The target is single-stranded DNA-binding protein from Bacteroidales.

Target sequence: MENWVNKVELRGNVGFDPKLISLEDGGSFIRFSLATNETFKNRKGELHEETVWHNIIAWNGKNIPDFSQIKKGSYLHVTGRIKSVQYQTKSGTERHTYEIIAVSIKLLDRESLE

Starting minibinder sequence: DELEEFLLSLVPAIDEAQEEAEEAGENYVKPMEYEDSDGKPFTVYFIVEKDTGNVTIVFSSDESALKLLQ

This is the structural model for those sequences.
Amino acid sequence: MENWVNKVELRGNVGFDPKLISLEDGGSFIRFSLATNETFKNRKGELHEETVWHNIIAWNGKNIPDFSQIKKGSYLHVTGRIKSVQYQTKSGTERHTYEIIAVSIKLLDRESLE
Amino acid sequence: DELEEFLLSLVPAIDEAQEEAEEAGENYVKPMEYEDSDGKPFTVYFIVEKDTGNVTIVFSSDESALKLLQ
Repeated sequence: MENWVNKVELRGNVGFDPKLISLEDGGSFIRFSLATNETFKNRKGELHEETVWHNIIAWNGKNIPDFSQIKKGSYLHVTGRIKSVQYQTKSGTERHTYEIIAVSIKLLDRESLE
Repeated sequence: DELEEFLLSLVPAIDEAQEEAEEAGENYVKPMEYEDSDGKPFTVYFIVEKDTGNVTIVFSSDESALKLLQ
């Protein structure tokens, strides 16, 4: 049993057409954004809505659909793990961000509604 | 896993290449210098298609690229 858990589960819509990143020798991955439109009640009981954007990287794999099936607007269920990235800009400013590395992606059938 | 970690480390360079291609308004090649695990230099070429933003990654040395799997 591990002392840690690194697991993300998301359901939402692809924000922009995914970018394909290919190796000359045949491996490839895609990068895209996934929007979750979240509702919650504040302390006054009022409904609020917030859109949260997630950066997804997906490699070819057993539980990853053909990349061509993922397009802007696609409704997806994604599980994966968080990977932190730190780098310095040319000006020397340190930047910190994260990517979600997909372990599984499932295309869902419906969701023009939300 | 080791190739995955190296490729993830290239994400900032991929973003830069895509931004530079968009600014140029044309297909774009960005060379970047890296070192393999033995400290030997090699070049990674980021080839960007302007219409899609898709990127093809080419290594100047297959041997150096393979060492990153270690």

Every structure and outcome described here is predicted, and none comes from a measurement.

Round 1 tries Glu4Asp+Leu7Glu in the binder's first helix. Glu4 rests on target Trp59 and forms a salt bridge with target Arg81, while Leu7 lies against target Leu23 and Trp59. The prediction for this pair: probably a far worse binder than the starting design. The variant has no reliable placement on the target. A charge among hydrophobic side chains is a plausible cause, though the two mutations are not tested separately. The starting design remains the current lead.

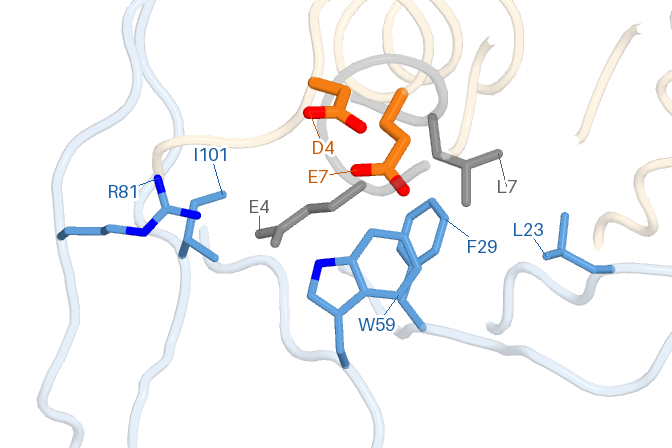
Glu4Asp+Leu7Glu is overlaid on the earlier pose near target Leu23, Trp59 and Arg81, with old side chains gray, new ones orange and target residues blue. Only one of the repeated predictions is pictured each time, with dashes for its possible hydrogen bonds; a bond that most other predictions lack is treated as absent in the text.

Round 2 makes Asn54Ser in the binder's third strand, where Asn54 touches target Leu20 and hydrogen-bonds to its backbone. Due to Asn54Ser, the predicted interaction is undermined. Serine still touches Leu20, but the hydrogen bond is gone, and binder Val55 loses contact with target Ile21. The shorter side chain probably cannot reach the backbone to secure this end of the strand.

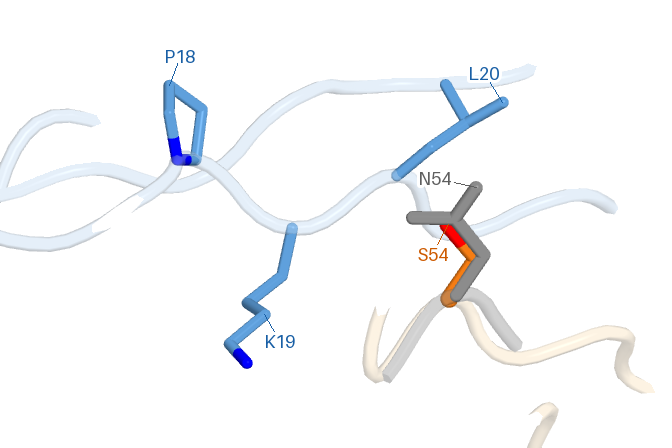
Asn54Ser is shown beside target Pro18, Lys19 and Leu20.

Round 3 applies Thr52Tyr+Thr56Gln+Val58Asn+Phe59Leu to that strand and the preceding loop. Thr52 has a backbone hydrogen bond to target Lys19, Thr56 grazes target Ser22 and Glu24, Val58 meets Glu24, and Phe59 covers target Leu23. Binding after these mutations is predicted to be weaker. Tyr52 and Asn58 preserve the old contacts and Gln56 stays peripheral, but Leu59 no longer reaches Leu23. Losing that aromatic cover may account for part of the decline.

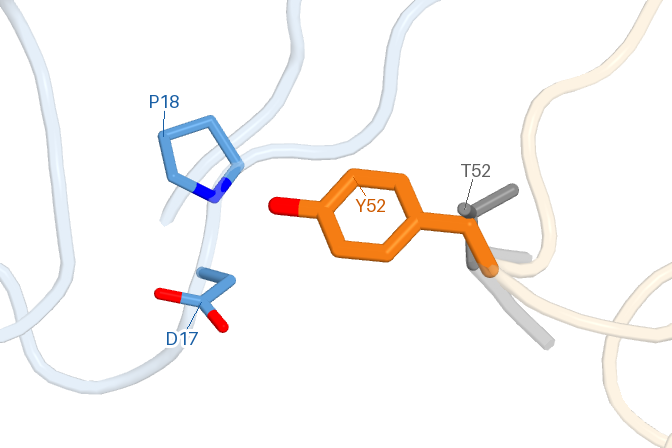
Thr52Tyr is shown with target Asp17 and Pro18.

Round 4 tests Leu3Met+Glu4Gln+Ile57Met+Val58Ile. Leu3 brushes target Leu23, Glu4 engages target Trp59 and Arg81, and Val58 meets target Glu24. Binder Ile57 lies over target Ile21 and Leu23, pairing its backbone with Ser22 and Glu24. This variant's computed binding is on par with that of the current lead. The packing and backbone bonds survive, and as Gln4 gives up the Arg81 salt bridge, binder Glu5 picks it up, which may compensate. The mutations are not kept.

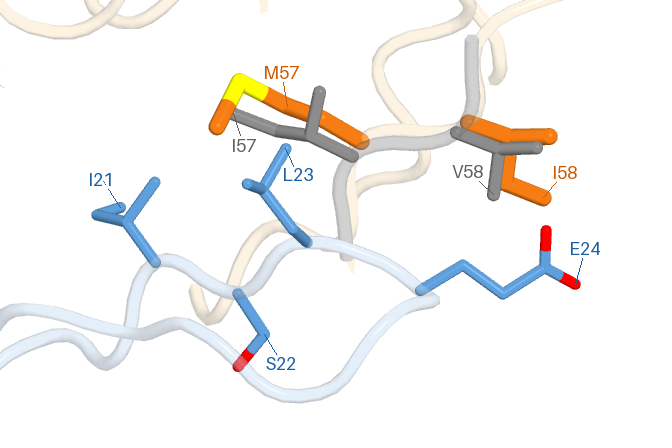
Ile57Met+Val58Ile is shown along target Ile21, Ser22, Leu23 and Glu24.

Round 5 makes Val11Leu in the first helix, where valine only skims target Arg31, Ile57 and Glu99. The predicted affinity of this variant, set against the current lead, comes out ahead. Leu11 settles against all three and also reaches target Phe29. Its extra carbon probably fills space that valine leaves open. Val11Leu is carried forward.

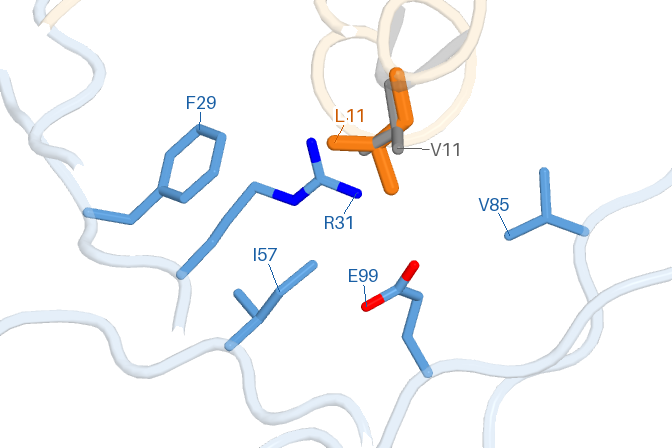
Val11Leu is shown among target Phe29, Arg31, Ile57, Val85 and Glu99.

Round 6 combines Glu4Tyr+Glu5Lys+Pro12Arg+Ile57Lys. Glu4 contacts target Trp59 and Arg81, Glu5 forms a salt bridge with target Lys83, Pro12 rests on target Tyr87, and binder Ile57 lies along target residues 21 to 24. These mutations leave the binder's modelled hold far looser than the current lead's. No dependable complex emerges. Lys5 may repel target Lys83, and the other new charges replace nonpolar contacts, so several causes are possible.

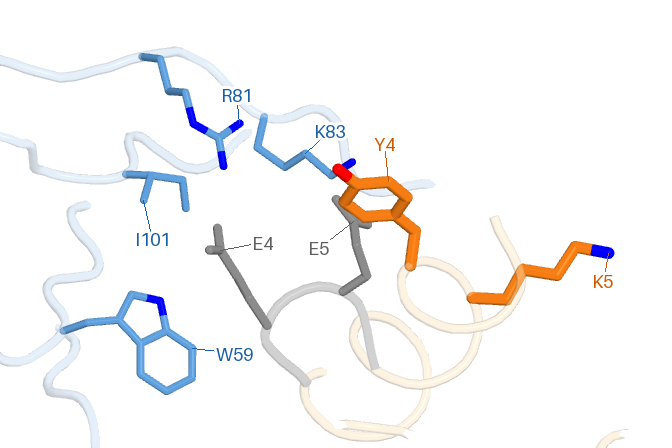
Glu4Tyr+Glu5Lys is overlaid on the earlier pose near target Trp59, Arg81 and Lys83.

Round 7 tries Leu11Val+Ala21Gly+Ile57Val+Val58Lys. Leu11 sits among target Phe29, Arg31, Ile57 and Glu99, while binder Ala21 has no consistent partner. Binder Ile57 covers target Ile21 and Leu23, and Val58 meets target Glu24. The forecast for this set: probably a worse binder. Val11 retains only Arg31, and Val57 keeps its backbone bonds and Leu23 but loses Ile21. Lys58 still touches Glu24. Reduced hydrophobic contact is the likely cost, consistent with round 5.

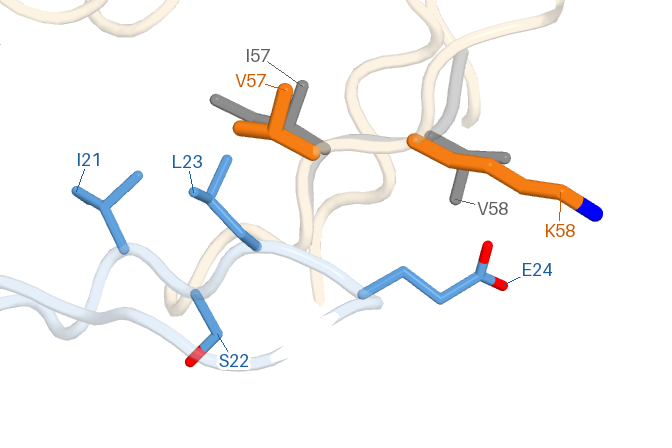
Ile57Val+Val58Lys is shown along target Ile21, Ser22, Leu23 and Glu24.

Round 8 makes Asp62Lys in the binder's second helix, where the aspartate sits near the like charge of target Asp25. With Asp62Lys, the predicted interaction is essentially undisturbed. Lys62 does form a salt bridge with Asp25, but such a pair may be worth little if water competes for both charges. The current lead is unchanged.

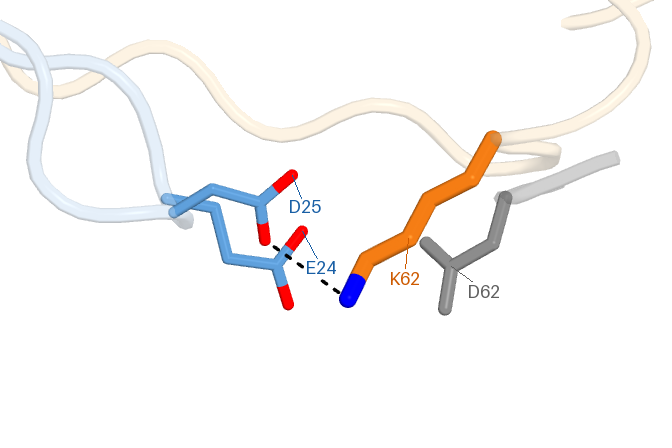
Asp62Lys is shown beside target Glu24 and Asp25.

Round 9 makes Glu5Leu, replacing the first-helix residue that pairs with target Lys83. Binding after Glu5Leu is predicted to be much weaker. The binder can no longer be placed with confidence. Since this is a lone mutation and leucine cannot form a salt bridge, it suggests that the link to Lys83 helps position the helix.

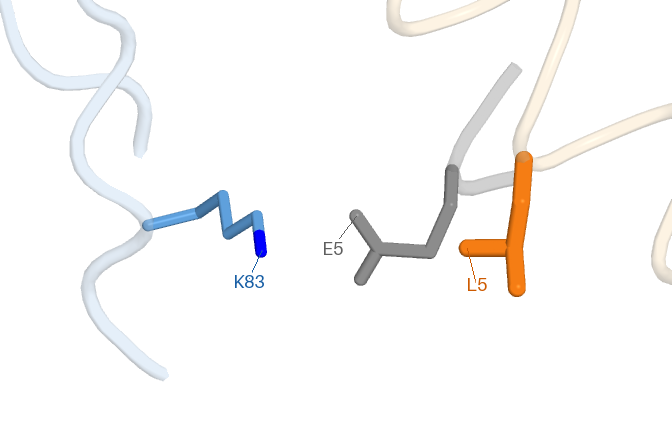
Glu5Leu is overlaid on the earlier pose next to target Lys83.

Round 10 tests Leu7Ile, at a position that touches target Leu23, Phe29 and Trp59 in the current lead. The variant's expected binding is on par with that lead's. Ile7 keeps all three partners. Elsewhere, binder Glu4 gains a hydrogen bond to Trp59, while binder Leu3 and Phe59 lose Leu23. Either aliphatic shape seems to suit this patch, and Leu7 stays.

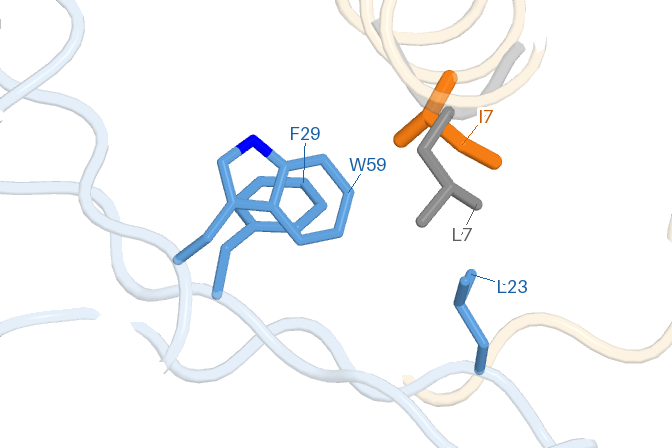
Leu7Ile is shown against target Leu23, Phe29 and Trp59.

Round 11 tries Glu4Arg+Glu5Asp. Glu4 lies on target Trp59 and pairs with target Arg81, and Glu5 pairs with target Lys83. Set against the current lead, the variant's computed affinity comes out ahead. Arg4 keeps Trp59 without the Arg81 bridge, and Asp5 preserves the Lys83 bridge. Binder Leu8 gains contact with target Ile57, Trp59 and Val85, although Leu7 loses target Phe29. The helix may sit more snugly around Leu8, but neither mutation can be credited alone. Both are carried forward.

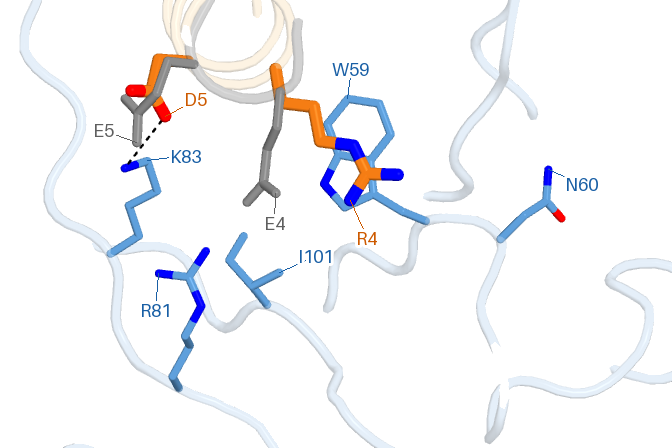
Glu4Arg+Glu5Asp is shown with target Trp59, Asn60, Arg81 and Lys83.

Round 12 combines Arg4Tyr+Leu11Phe+Asp15Tyr+Thr52Asp. Arg4 touches target Trp59, Leu11 occupies its site by target Phe29, Asp15 forms a salt bridge with target Arg31, and Thr52 has its backbone bond to target Lys19. The set leaves the predicted hold far looser than the current lead's. The binder shifts, and although the rings find contacts, Phe11 loses target Arg31 and Glu99, and the bridges to target Arg31 and Lys83 disappear. The added bulk probably pushes the helix out of position.

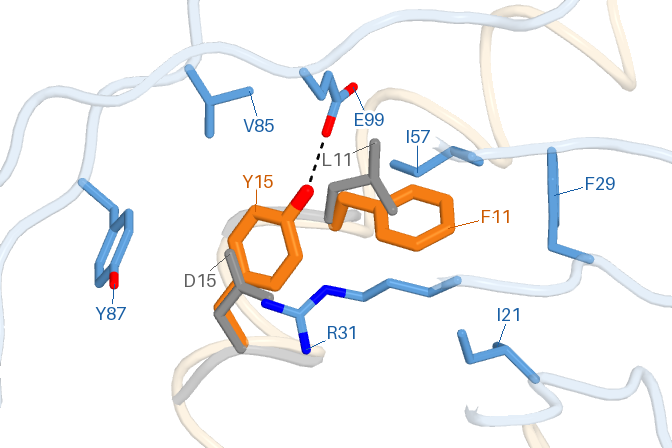
Leu11Phe+Asp15Tyr is shown near target Phe29, Arg31, Tyr87 and Glu99, with the old binder overlaid on the new pose.

Round 13 tests Pro12Arg+Ile57Met. Pro12 lies against target Tyr87, and binder Ile57 covers target Ile21 and Leu23. Due to this pair, the modelled interaction is severely undermined. No trustworthy binding arrangement is found. Because Met57 is tolerated in round 4, suspicion falls on Arg12, which may be a poor substitute for a compact ring against tyrosine, though it is never tested alone.

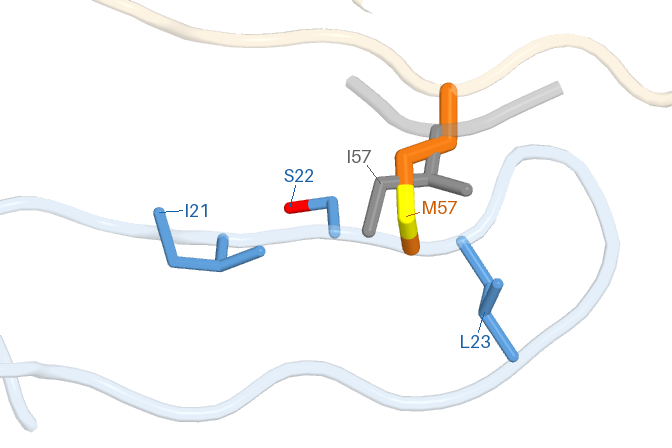
Ile57Met is overlaid on the earlier pose beside target Ile21, Ser22 and Leu23.

Round 14 applies Arg4Lys+Leu7Met+Leu8Met+Leu11Glu to the first helix. Arg4 and Leu7 touch target Trp59, Leu8 lies among target Ile57, Trp59, Lys83 and Val85, and Leu11 meets target Phe29, Arg31, Ile57 and Glu99. Binding after these mutations is expected to be far weaker. The complex is too uncertain to read contacts from. Glu11 is a likely contributor, since it would bring an acid into a partly hydrophobic site beside target Glu99.

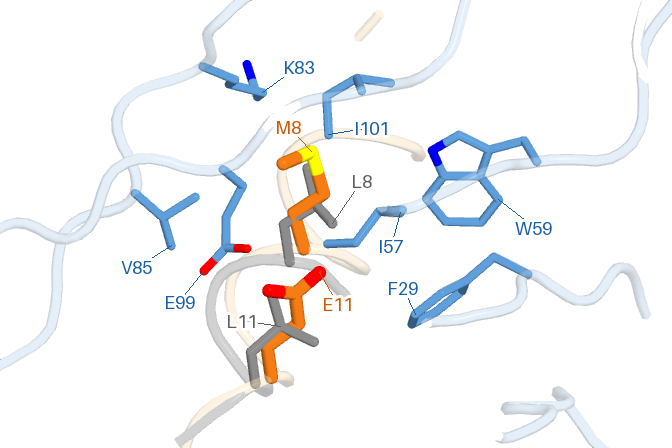
Leu8Met+Leu11Glu is overlaid on the earlier pose among target Phe29, Ile57, Trp59, Val85 and Glu99.

Round 15 tries Asp5Gln+Leu8Tyr+Leu11Gln+Phe59Tyr. Asp5 pairs with target Lys83, both leucines bear on target Ile57 and its neighbors, and Phe59 covers target Leu23. This variant's predicted binding is much weaker than that of the current lead. Gln5, Tyr8 and Gln11 hydrogen-bond to target Lys83, Trp59 and Arg31, respectively, while Tyr59 only grazes the target. These bonds apparently do not repay the loss of a salt bridge and of purely nonpolar side chains.

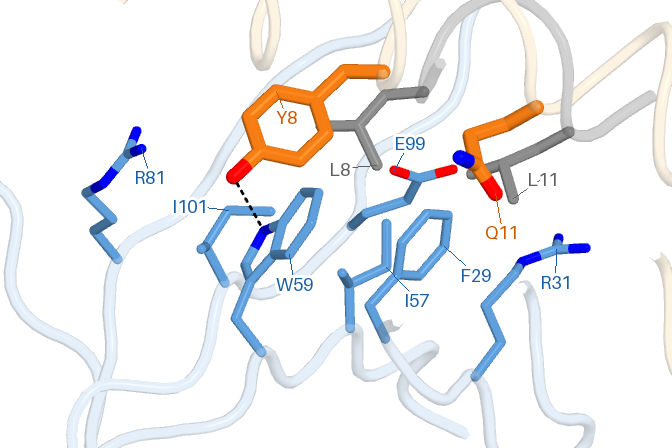
Leu8Tyr+Leu11Gln is shown with target Arg31, Ile57, Trp59, Glu99 and Ile101.

Round 16 combines Ser9Thr+Lys30Leu+Asp62Lys+Ser64Arg. Ser9, in the first helix, brushes target Val85 and Gln86. Lys30 in the first strand and Asp62 and Ser64 in the second helix have no lasting target contact in the current lead. Against that lead, the variant's predicted affinity comes out ahead. Thr9 now also brushes target Tyr87, Lys62 skims target Glu24, and Leu30 and Arg64 find no steady partner. Binder Glu16 gains a salt bridge with target Lys90, which may help, but the mutated residues' own contacts do not explain the gain. All four mutations are carried forward.

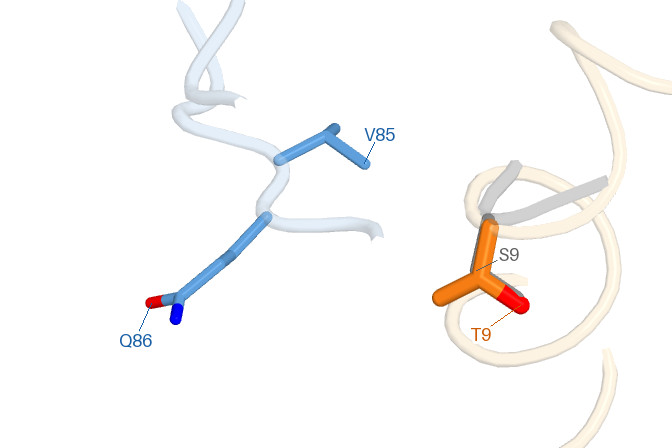
Ser9Thr is shown beside target Val85 and Gln86.

Round 17 tests Thr9Ser+Leu11Ile+Asp15Asn+Val29Thr. Thr9 lightly touches target residues 85 to 87, Leu11 fills its site by target Phe29 and Ile57, Asp15 pairs with target Arg31, and binder Val29 has no regular contact. These changes leave the computed hold far looser than the current lead's. Ile11 loses Phe29 and Ile57, Asn15 offers Arg31 only a hydrogen bond, and binder Leu8 loses target Trp59 and Val85. Like valine, isoleucine branches near the backbone and may fit poorly at position 11, with the lost charge possibly adding to the cost.

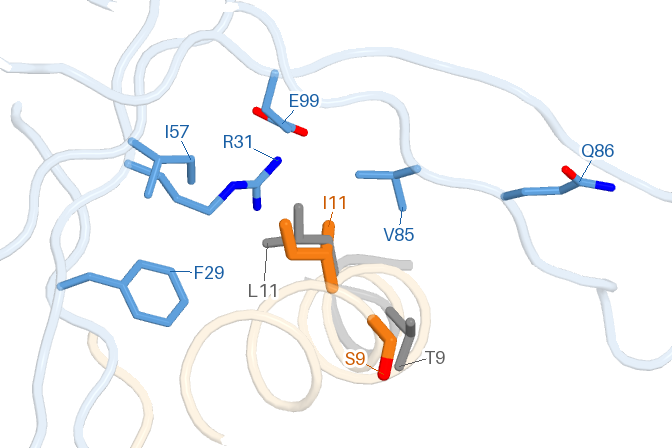
Thr9Ser+Leu11Ile is shown with target Phe29, Arg31, Ile57, Val85 and Gln86.

Round 18 tries Arg4Ala+Leu8Lys+Asp15Gln+Phe59Tyr. Arg4 touches target Trp59, and Leu8 nestles among target Ile57, Trp59, Lys83, Val85 and Ile101. Asp15 pairs with target Arg31, and Phe59 covers target Leu23. The prediction here: probably a much worse binder. Lys8 keeps only Lys83 and sits near the positive target Arg81. The salt bridges from binder positions 5 and 15 are lost, though Gln15 and Tyr59 make hydrogen bonds. Repulsion and an emptied hydrophobic site plausibly contribute.

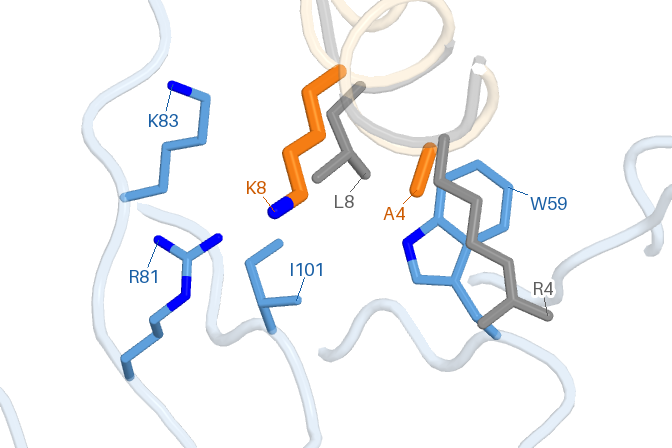
Arg4Ala+Leu8Lys is shown near target Trp59, Arg81, Lys83 and Ile101, with the old binder overlaid on the new pose.

Round 19 makes Asp5Gln+Ile57His. Asp5 pairs with target Lys83, while binder Ile57 covers target Ile21 and Leu23 and bonds to the adjacent target backbone. Due to these mutations, the predicted interaction is greatly undermined. The variant has no convincing placement. It may weaken helix and strand together, removing a charge pair from one and putting a polar ring on the other.

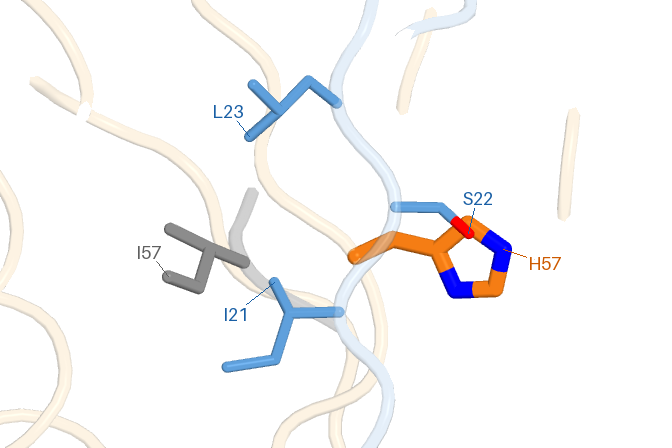
Ile57His is shown with target Ile21, Ser22 and Leu23.

The best design overall is the lead from round 16, predicted to bind far better than the start and modelled with a confident interface. It carries Glu4Arg+Glu5Asp+Ser9Thr+Val11Leu+Lys30Leu+Asp62Lys+Ser64Arg.

Final sequence: DELRDFLLTLLPAIDEAQEEAEEAGENYVLPMEYEDSDGKPFTVYFIVEKDTGNVTIVFSSKERALKLLQ

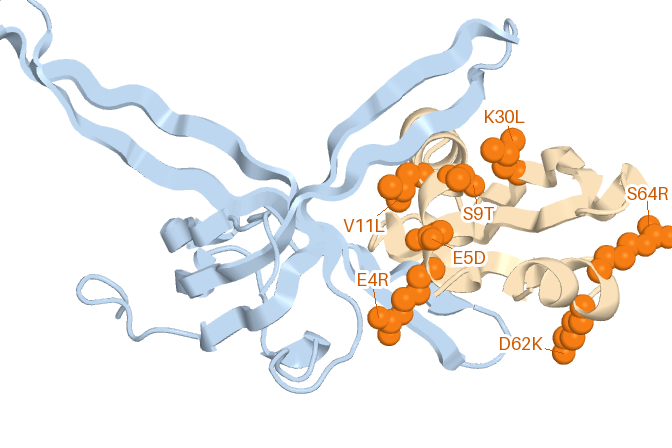
The whole final complex is shown with the target pale blue, the binder pale orange and side chains that differ from the start as orange spheres.

The predictions favor a first helix with an aliphatic face. The clearest preference is for leucine at binder position 11, against target Phe29, Arg31, Ile57 and Glu99. Position 7 accepts leucine or isoleucine against target Leu23 and Trp59. Leu8, among target Ile57, Trp59, Val85 and Ile101, and Pro12, on target Tyr87, also look worth keeping, though that evidence comes from combined mutations. Around this face, the models favor an acid at position 5 for target Lys83 and, less directly, aspartate at 15 for target Arg31. Position 4 is more permissive, with glutamate, glutamine and arginine all lying on target Trp59.

On the third strand, the predictions favor backbone pairing from binder positions 55 and 57 to target Leu20, Ser22 and Glu24, supported by the Asn54 side-chain hydrogen bond. Isoleucine or methionine at 57 and phenylalanine at 59 supply cover for target Ile21 and Leu23. The changes to avoid are removing the acid at 5, shortening Asn54, and placing charged, polar or aromatic side chains where Leu8, Leu11 or binder Ile57 sit. A new salt bridge or hydrogen bond does not by itself promise better predicted binding, least of all when it replaces close hydrophobic contact.